# Fitting a helical minibinder to the loops of CheD

A phenylalanine sits in one of the target's surface loops, with a second phenylalanine two residues along and a glycine-rich stretch nearby. The target is a probable chemoreceptor glutamine deamidase, CheD, from Methanonatronarchaeia, and the binder is a helical miniprotein of 67 residues.

Target sequence: MKIYSDRDDIGKDKEEINVGIGEYHISKNGKTLKTNGLGSCVGIAIYDTEKNNAGLLHAMLPSFEDSKDENTGKYVDTGIEELVGKLKEEGSEHRNLEAKVVGGSNMFDFSGENGTIGERNIKAAREKLQELNIPLIKEDTGGDYGRSIKLNPGSWDIEIKSVKKGVREI

Starting binder: QDIYEKLNKDLTKEELKDLMKSYISDPKKRKIIDENVEKIHEMAQKAKSKEAKLATLVDFFLEVKYN

Here is the predicted structure of the unmutated complex.
């Protein structure tokens, strides 16, 4: 027999942090980080399992363009740099950081030789994480469908929801 | 978050076209918008979730503007 508590069920939905497109946010208190609408954009999770700190970035474009755009979270390269910096400001140690990457799909093929925006985002994420010596533990990238994700502190699983593939974890 | 919030609204075909053109001035890219926006809007309206709808619209915008 299962015992229900109405207070527990209702209150727990308020403990999620939503990460918008071109944003990044950090969780230090066990709150879930979530983001929706990953098509060609990539969700990049970076976390410190020893300190129980995590961050999630929703980046749109692979590389920061010169001087005109004040929103550096739109870009994979600067977004990762800033997220790592903020985690370290909050007490994370660089050597403990791990990453997971989700997204970078292509629903439209407007390019043939240079790759799609999604492919470029995936490549940029891999390259920046390698540059920073942060292990990329898992990825769920590519395809032709949208994804939404939740990063669960403690287990560090990413729950991935998509219409085409259902629900899965990495 | 200049474009994301606006794309997440329930836009008509004409509103989507006008919104995209407000961020894209290149005549060749504007022609691509004109030629595809109705089909993309219909694809987005048939999406099975709010997240898939948004991803479709964001993907189209990014591919036109930055590719």
């Amino acid at each position: 027999m299962k015992i229900y508590s109405d207070r527990d069920d209702i209150g727990k939905d308020k403990e999620e942090i939503n990460v918008g497109i071109g944003e990044y946010h950090i969780s230090k208190n066990g709150k879930t980080l979530k983001t929706n609408g990953l098509g060609s954009c990539v969700g990049i999770a970076i976390y410190d399992t020893e300190k129980n700190n995590a961050g999630l970035l929703h980046a749109m474009l692979p590389s920061f363009e010169d001087s005109k755009d004040e929103n550096t979270g739109k870009y994979v390269d600067t977004g990762i740099e800033e997220l790592v910096g903020k985690l370290k400001e909050e007490g994370s140690e660089h050597r403990n950081l791990e990453a997971k990457v989700v997204g970078g799909s292509n629903m439209f093929d407007f390019s043939g030789e240079n790759g799609t925006i999604g492919e470029r985002n995936i490549k940029a994420a891999r390259e920046k994480l390698q540059e920073l010596n942060i292990p990329l533990i898992k990825e769920d990238t590519g395809g032709d469908y949208g994804r939404s994700i939740k990063l669960n502190p403690g287990s560090w699983d990413i729950e991935i929801k998509s219409v085409k593939k259902g629900v899965r974890e990495i | 978050q200049d474009i994301y919030e606006k794309l997440n609204k329930d836009l008509t075909k004409e509103e989507l076209k006008d919104l995209m053109k407000s961020y894209i001035s290149d005549p060749k890219k504007r022609k691509i918008i004109d030629e595809n926006v109705e089909k993309i809007h219909e694809m987005a309206q048939k999406a099975k979730s709010k997240e898939a709808k948004l991803a479709t619209l964001v993907d189209f915008f990014l591919e036109v503007k930055y590719n």

All structures and effects on binding described here are computed predictions, and none is an experimental result.

The two rings are the target's Phe108 and Phe110. The binder's third helix approaches this loop, while its fourth runs past the target's Gly37, Gly39 and Ser40 toward Met60, Leu61 and Ile117. Each step makes one or two swaps in the baseline, the best design so far, and is judged against it.

## The fourth helix and the phenylalanine loop

The first step is K65L, at a binder lysine with no lasting contact with the target. The swap is predicted to be harmful, and the complex can no longer be modelled with confidence. The contacts do not explain this, though trading a charge for a greasy side chain might disturb the binder itself.

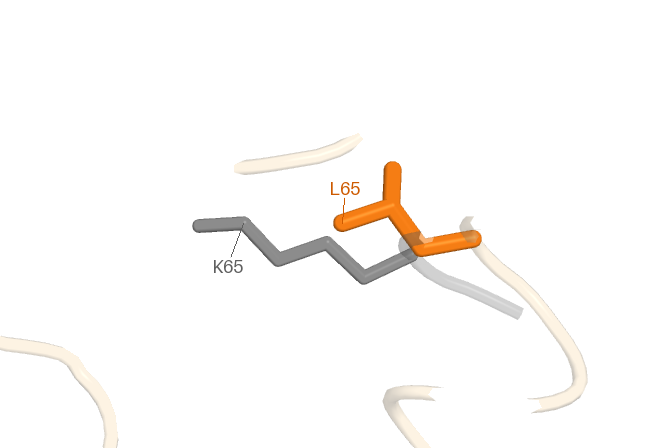
K65L, with no target residue near enough to draw; close-ups show the old side chain in gray, the new in orange and target residues in blue. Only one of the repeated predictions is pictured each time, with dashes for its possible hydrogen bonds; the discussion ignores those that don't recur across predictions.

Next, I40V and A52L come together. The binder's Ile40 rests on the target's Phe108, while its Ala52 has no steady partner. The pair is predicted to be helpful and becomes the baseline. Val40 keeps the ring contact, and Leu52 grazes the target's Met107 and Gly146. The binder's Thr56 now meets Phe108, and its Asp59 meets Met107. A snugger fit against the loop is plausible, but neither swap can take the credit alone.

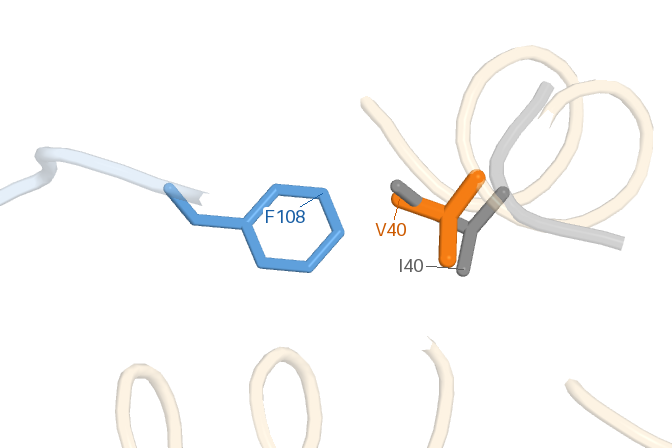
I40V beside the target's Phe108.

Y66M replaces a binder tyrosine that lies against the target's Leu61 and hydrogen-bonds through its backbone to Arg120. The prediction is that this is very harmful, with no reliable placement of the binder. Methionine has the same backbone, so the missing ingredient is probably the broad, rigid ring.

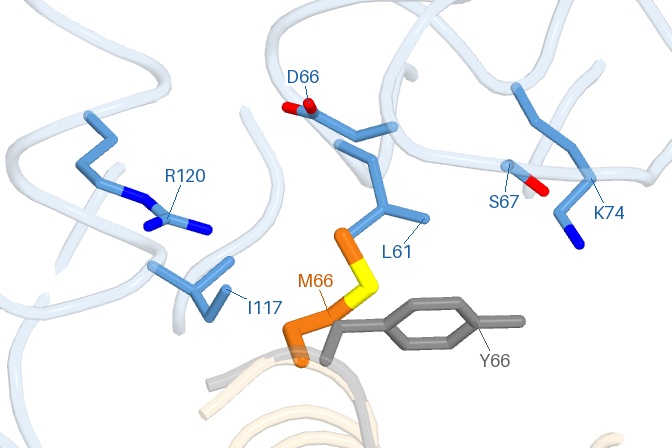
Y66M laid onto the earlier design's pose, near the target's Leu61, Lys74, Ile117 and Arg120.

On the third helix, I32Y changes a binder residue touching the target's Phe110. It is predicted to be harmless, with no real gain, so isoleucine stays. Tyrosine touches the same ring and apparently adds little to what the smaller side chain provides.

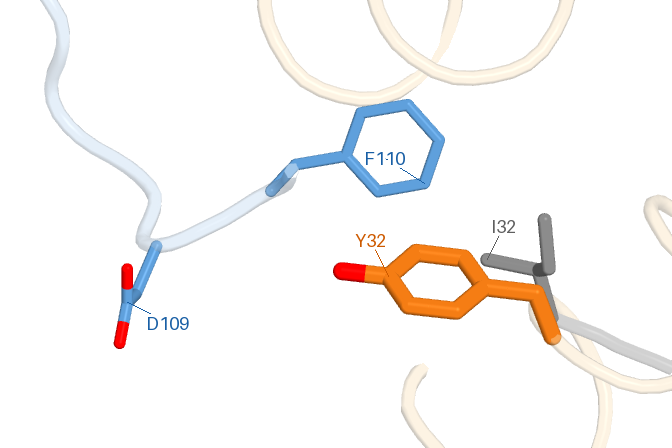
I32Y with the target's Asp109 and Phe110.

## Beside the target's strands

The binder's Glu51 leans on the target's Asn36, and E51L removes its charge. This swap is predicted to be neutral and is not kept. Leucine retains the contact, while the binder's Asn67 loses its hydrogen bond to the target's Arg120. The acid seems dispensable here.

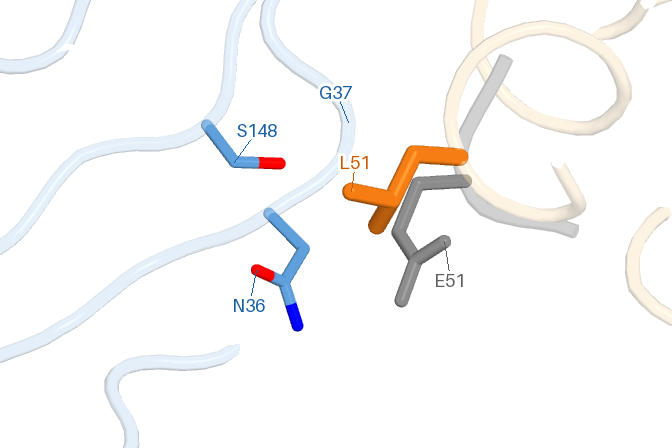
E51L near the target's Asn36, Gly37 and Ser148.

One turn along, L54R alters a binder leucine that only brushes the target's Ile21. Arginine is predicted to be helpful, and it joins the baseline. It too only brushes Ile21, but the binder's Val58 now settles against that residue, and Asn67 gives up its bond to the target's Arg120. The benefit may be indirect, with a polar side chain suiting the interface rim and letting the helix seat differently.

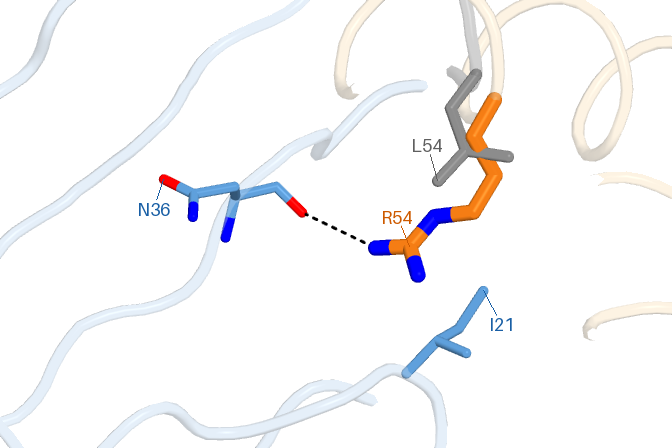
L54R with the target's Ile21 and Asn36.

## The middle of the interface

L62I rearranges a binder side chain nestled against the target's Met60 and Leu61. Although the atoms are the same, the change is predicted to be harmful. Isoleucine touches the target's Ile117 instead, and the binder's Glu63 loses contact with Thr116. Branching close to the backbone probably costs the reach needed for Met60.

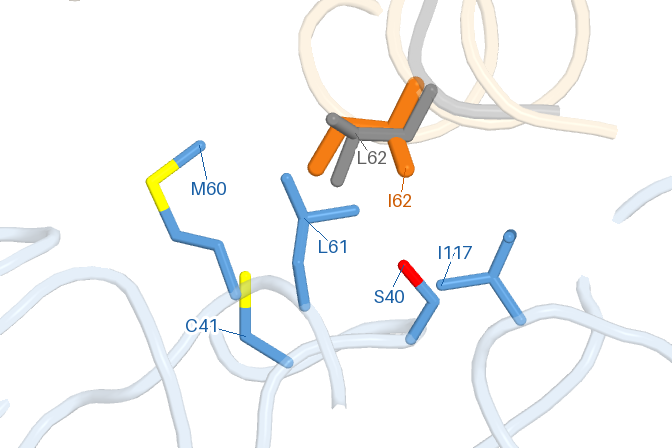
L62I among the target's Ser40, Cys41, Met60, Leu61 and Ile117.

V40L enlarges the binder valine that sits on the target's Phe108. The predicted effect is harmful, so valine remains. Leucine still touches the ring, and the contacts offer no explanation, though its shape may fit less comfortably.

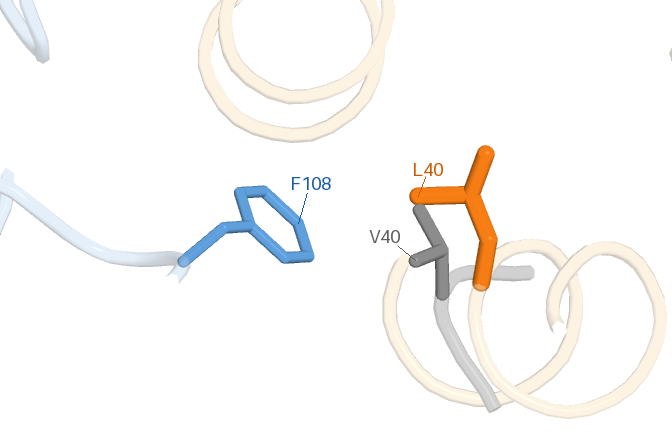
V40L against the target's Phe108.

D59N turns an acid into an amide. The binder's Asp59 lies among the target's Gly39, Ser40, Met107 and Phe108, hydrogen-bonding to both the side chain and backbone of Ser40. This swap is predicted to be very helpful and is carried forward.

The binder shifts its position. Asn59 stays against Gly39 and hydrogen-bonds to the target's Tyr4 and the backbones of Gly37 and Ser40. The binder's Glu51 gains hydrogen bonds to the target's Asn18 and Asn36, and its Leu52 reaches that same Asn36. In exchange, the binder's Lys48 leaves the target's Val163, and its Glu63 leaves Phe110 and Thr116. The likely reason for the gain is that an amide can both donate and accept hydrogen bonds, which suits exposed backbone, and it avoids the cost of burying a charge.

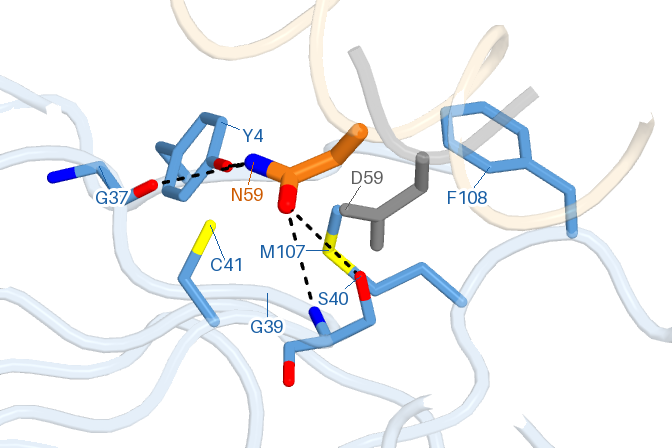
D59N surrounded by the target's Tyr4, Gly37, Gly39, Ser40, Met107 and Phe108.

## Around the binder's C-terminal end

The following step combines N36D and E63R. The binder's Asn36 touches the target's Phe110, while its Glu63 lies along Asn106, Met107 and Phe108, hydrogen-bonding to the backbone of the last two. Together the swaps are predicted to be severely harmful, leaving no trustworthy model of the complex. Arginine cannot accept hydrogen bonds as glutamate does, and a new acid beside Phe110 could also be costly. The step cannot separate these explanations.

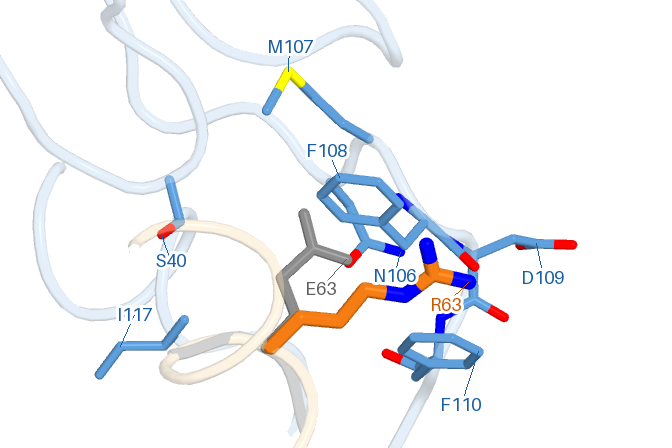
E63R laid onto the earlier design's pose, beside the target's loop from Asn106 to Phe110.

L62F and N67M are also made together. The binder's Leu62 contacts the target's Met60. Its terminal Asn67 hydrogen-bonds to the target's Asn106 and the backbones of Phe110 and Ile117, and touches Phe110, Ser111 and Thr116. This combination is predicted to be very harmful. Phe62 reaches Met60 and Leu61, but Met67 keeps only the contacts with Phe110 and Ser111, and the binder's Val58 comes away from the target's Ile21. Losing the asparagine's hydrogen bonds is a plausible cause, as is the bulk of the new ring.

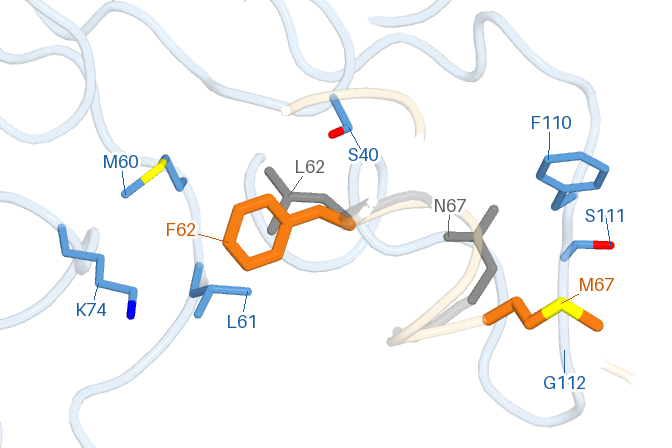
N67M and L62F with the target's Met60, Leu61, Phe110 and Ser111.

## Two hydrophobic patches

I32V shortens the binder isoleucine next to the target's Phe110. Valine is predicted to be harmless but no improvement, and the baseline stands. The contact survives, as it does with tyrosine, suggesting that this position is forgiving about size.

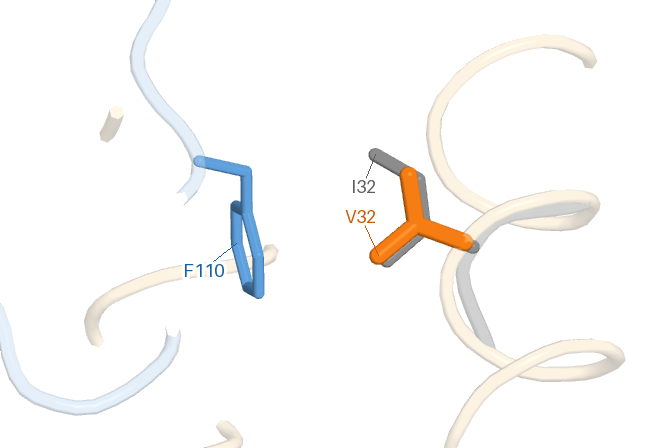
I32V beside the target's Phe110.

L62V shortens the binder leucine on the target's Met60. Here the prediction is harmful. Like isoleucine, valine leaves Met60 for Ile117, which strengthens the inference that early branching is a poor fit.

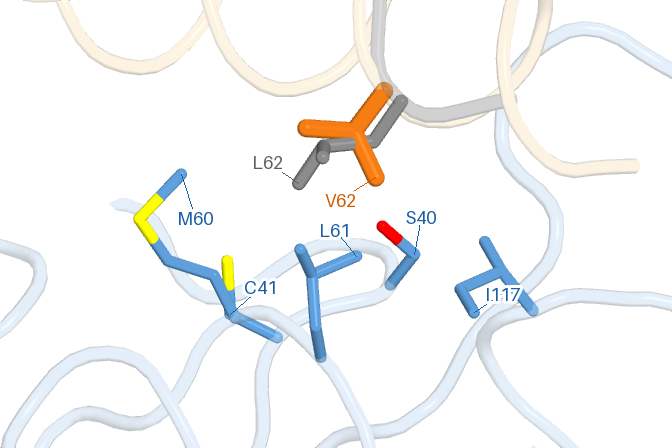
L62V near the target's Met60, Leu61 and Ile117.

## The rim and the glycine-rich stretch

K48D and E63Q change two charges. The binder's Lys48 touches the target's Asp6, and its Glu63 holds the loop from Asn106 to Phe108. The pair is predicted to make no appreciable difference and is not adopted. Asp48 finds no steady partner. Gln63 preserves the hydrogen bonds to the Met107 and Phe108 backbone, adds one to Asn106 and touches Phe110, although the binder's Asn36 and Asn67 both lose contact with that ring. Accepting hydrogen bonds may matter more than charge at position 63, unless the two swaps offset each other.

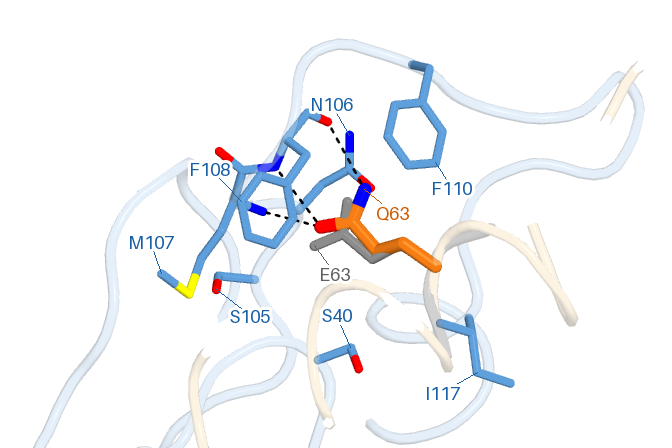
E63Q along the target's Asn106, Met107, Phe108 and Phe110.

Y4P comes with T56S. The binder's Tyr4 lies against the target's Met60 and Lys74, while its Thr56 grazes the target's own Tyr4 and Phe108. The two are predicted to be harmful in combination. Pro4 makes no lasting contact, and Ser56 retains only the light touch on Phe108. Losing the ring and placing proline in the first helix looks the likelier cause, but serine is not tested alone.

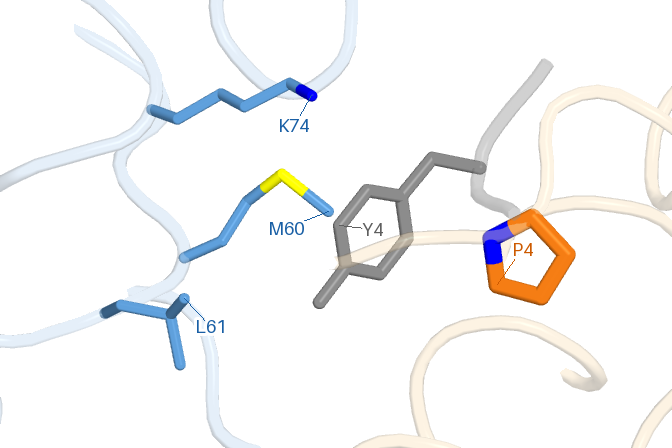
Y4P with the target's Met60, Leu61 and Lys74.

E51K reverses the charge of a binder glutamate that hydrogen-bonds to the target's Asn18 and Asn36 but sits close to the like-charged Asp9. The reversal is predicted to be harmless, without benefit, and glutamate stays. Lysine simply rests against Asn18. Relief of repulsion may balance the lost bonds, or, as leucine also suggests, the position may contribute little.

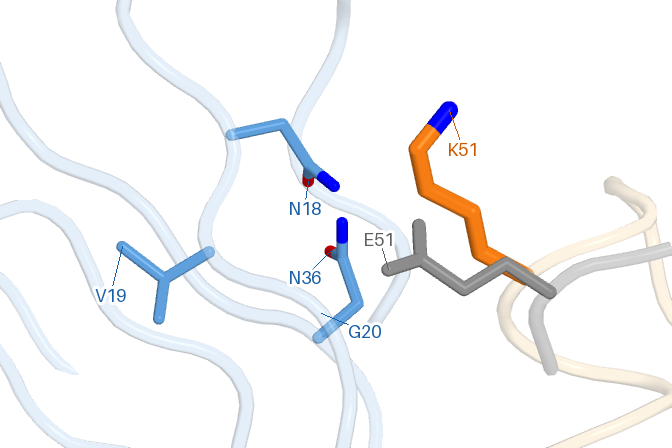
E51K near the target's Asn18, Val19, Gly20 and Asn36.

I32F and N59W introduce aromatic rings. The binder's Ile32 touches the target's Phe110, and its Asn59 bonds to the target's Tyr4 and the Gly37 and Ser40 backbone. The predicted result is harmful. Phe32 meets Asp109 and Phe110. Trp59 spreads over Gly37, Leu38, Gly39, Met107, Phe108 and Gly146, but keeps only the hydrogen bond to Gly37. The binder's Lys29 gains contact with Phe110, while its Asn36, Phe60 and Val64 lose it. Since position 32 tolerates tyrosine, tryptophan is the stronger suspect, perhaps wedging the loop away, though the swaps are not separated.

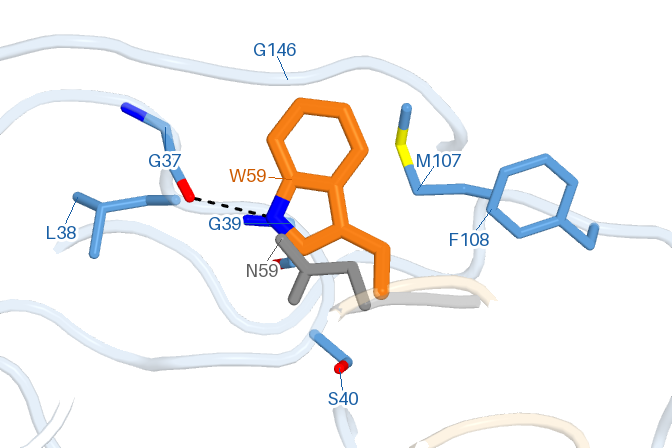
N59W among the target's Gly37, Leu38, Gly39, Ser40, Met107, Phe108 and Gly146.

## What this target asks of a binder

The best design carries I40V, A52L, L54R and D59N. It is predicted to be much better than the starting binder, and its interface is modelled with confidence.

Final binder: QDIYEKLNKDLTKEELKDLMKSYISDPKKRKIIDENVEKVHEMAQKAKSKELKRATLVNFFLEVKYN

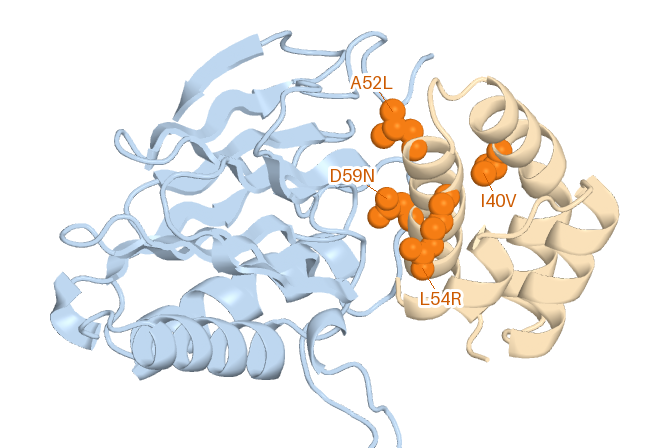
The whole final complex, with the target in pale blue, the binder in pale orange and side chains that differ from the start as orange spheres.

The predictions favor a small, neutral amide at binder position 59, hydrogen-bonding to the backbone of the target's Gly37 and Ser40. Around it they favor hydrophobic side chains of particular shapes: leucine at 62 for the target's Met60, tyrosine at 66 for Leu61 and Ile117, and valine over leucine at 40 for Phe108. The binder's Phe60 lies against both of the loop's phenylalanines, though it is never varied.

The loop also appears to want polar partners, with glutamate or glutamine at binder position 63 and asparagine at 67. That evidence comes from paired swaps, as does the case for the binder's Tyr4 and Leu52. At the rim, arginine is preferred to leucine at 54, while positions 32 and 51 accept varied side chains.

The predictions argue against an acid at binder position 59, isoleucine or valine at 62, methionine at 66 and leucine at 65. With less certainty, they also discourage tryptophan at 59, arginine at 63, methionine at 67 and proline at 4.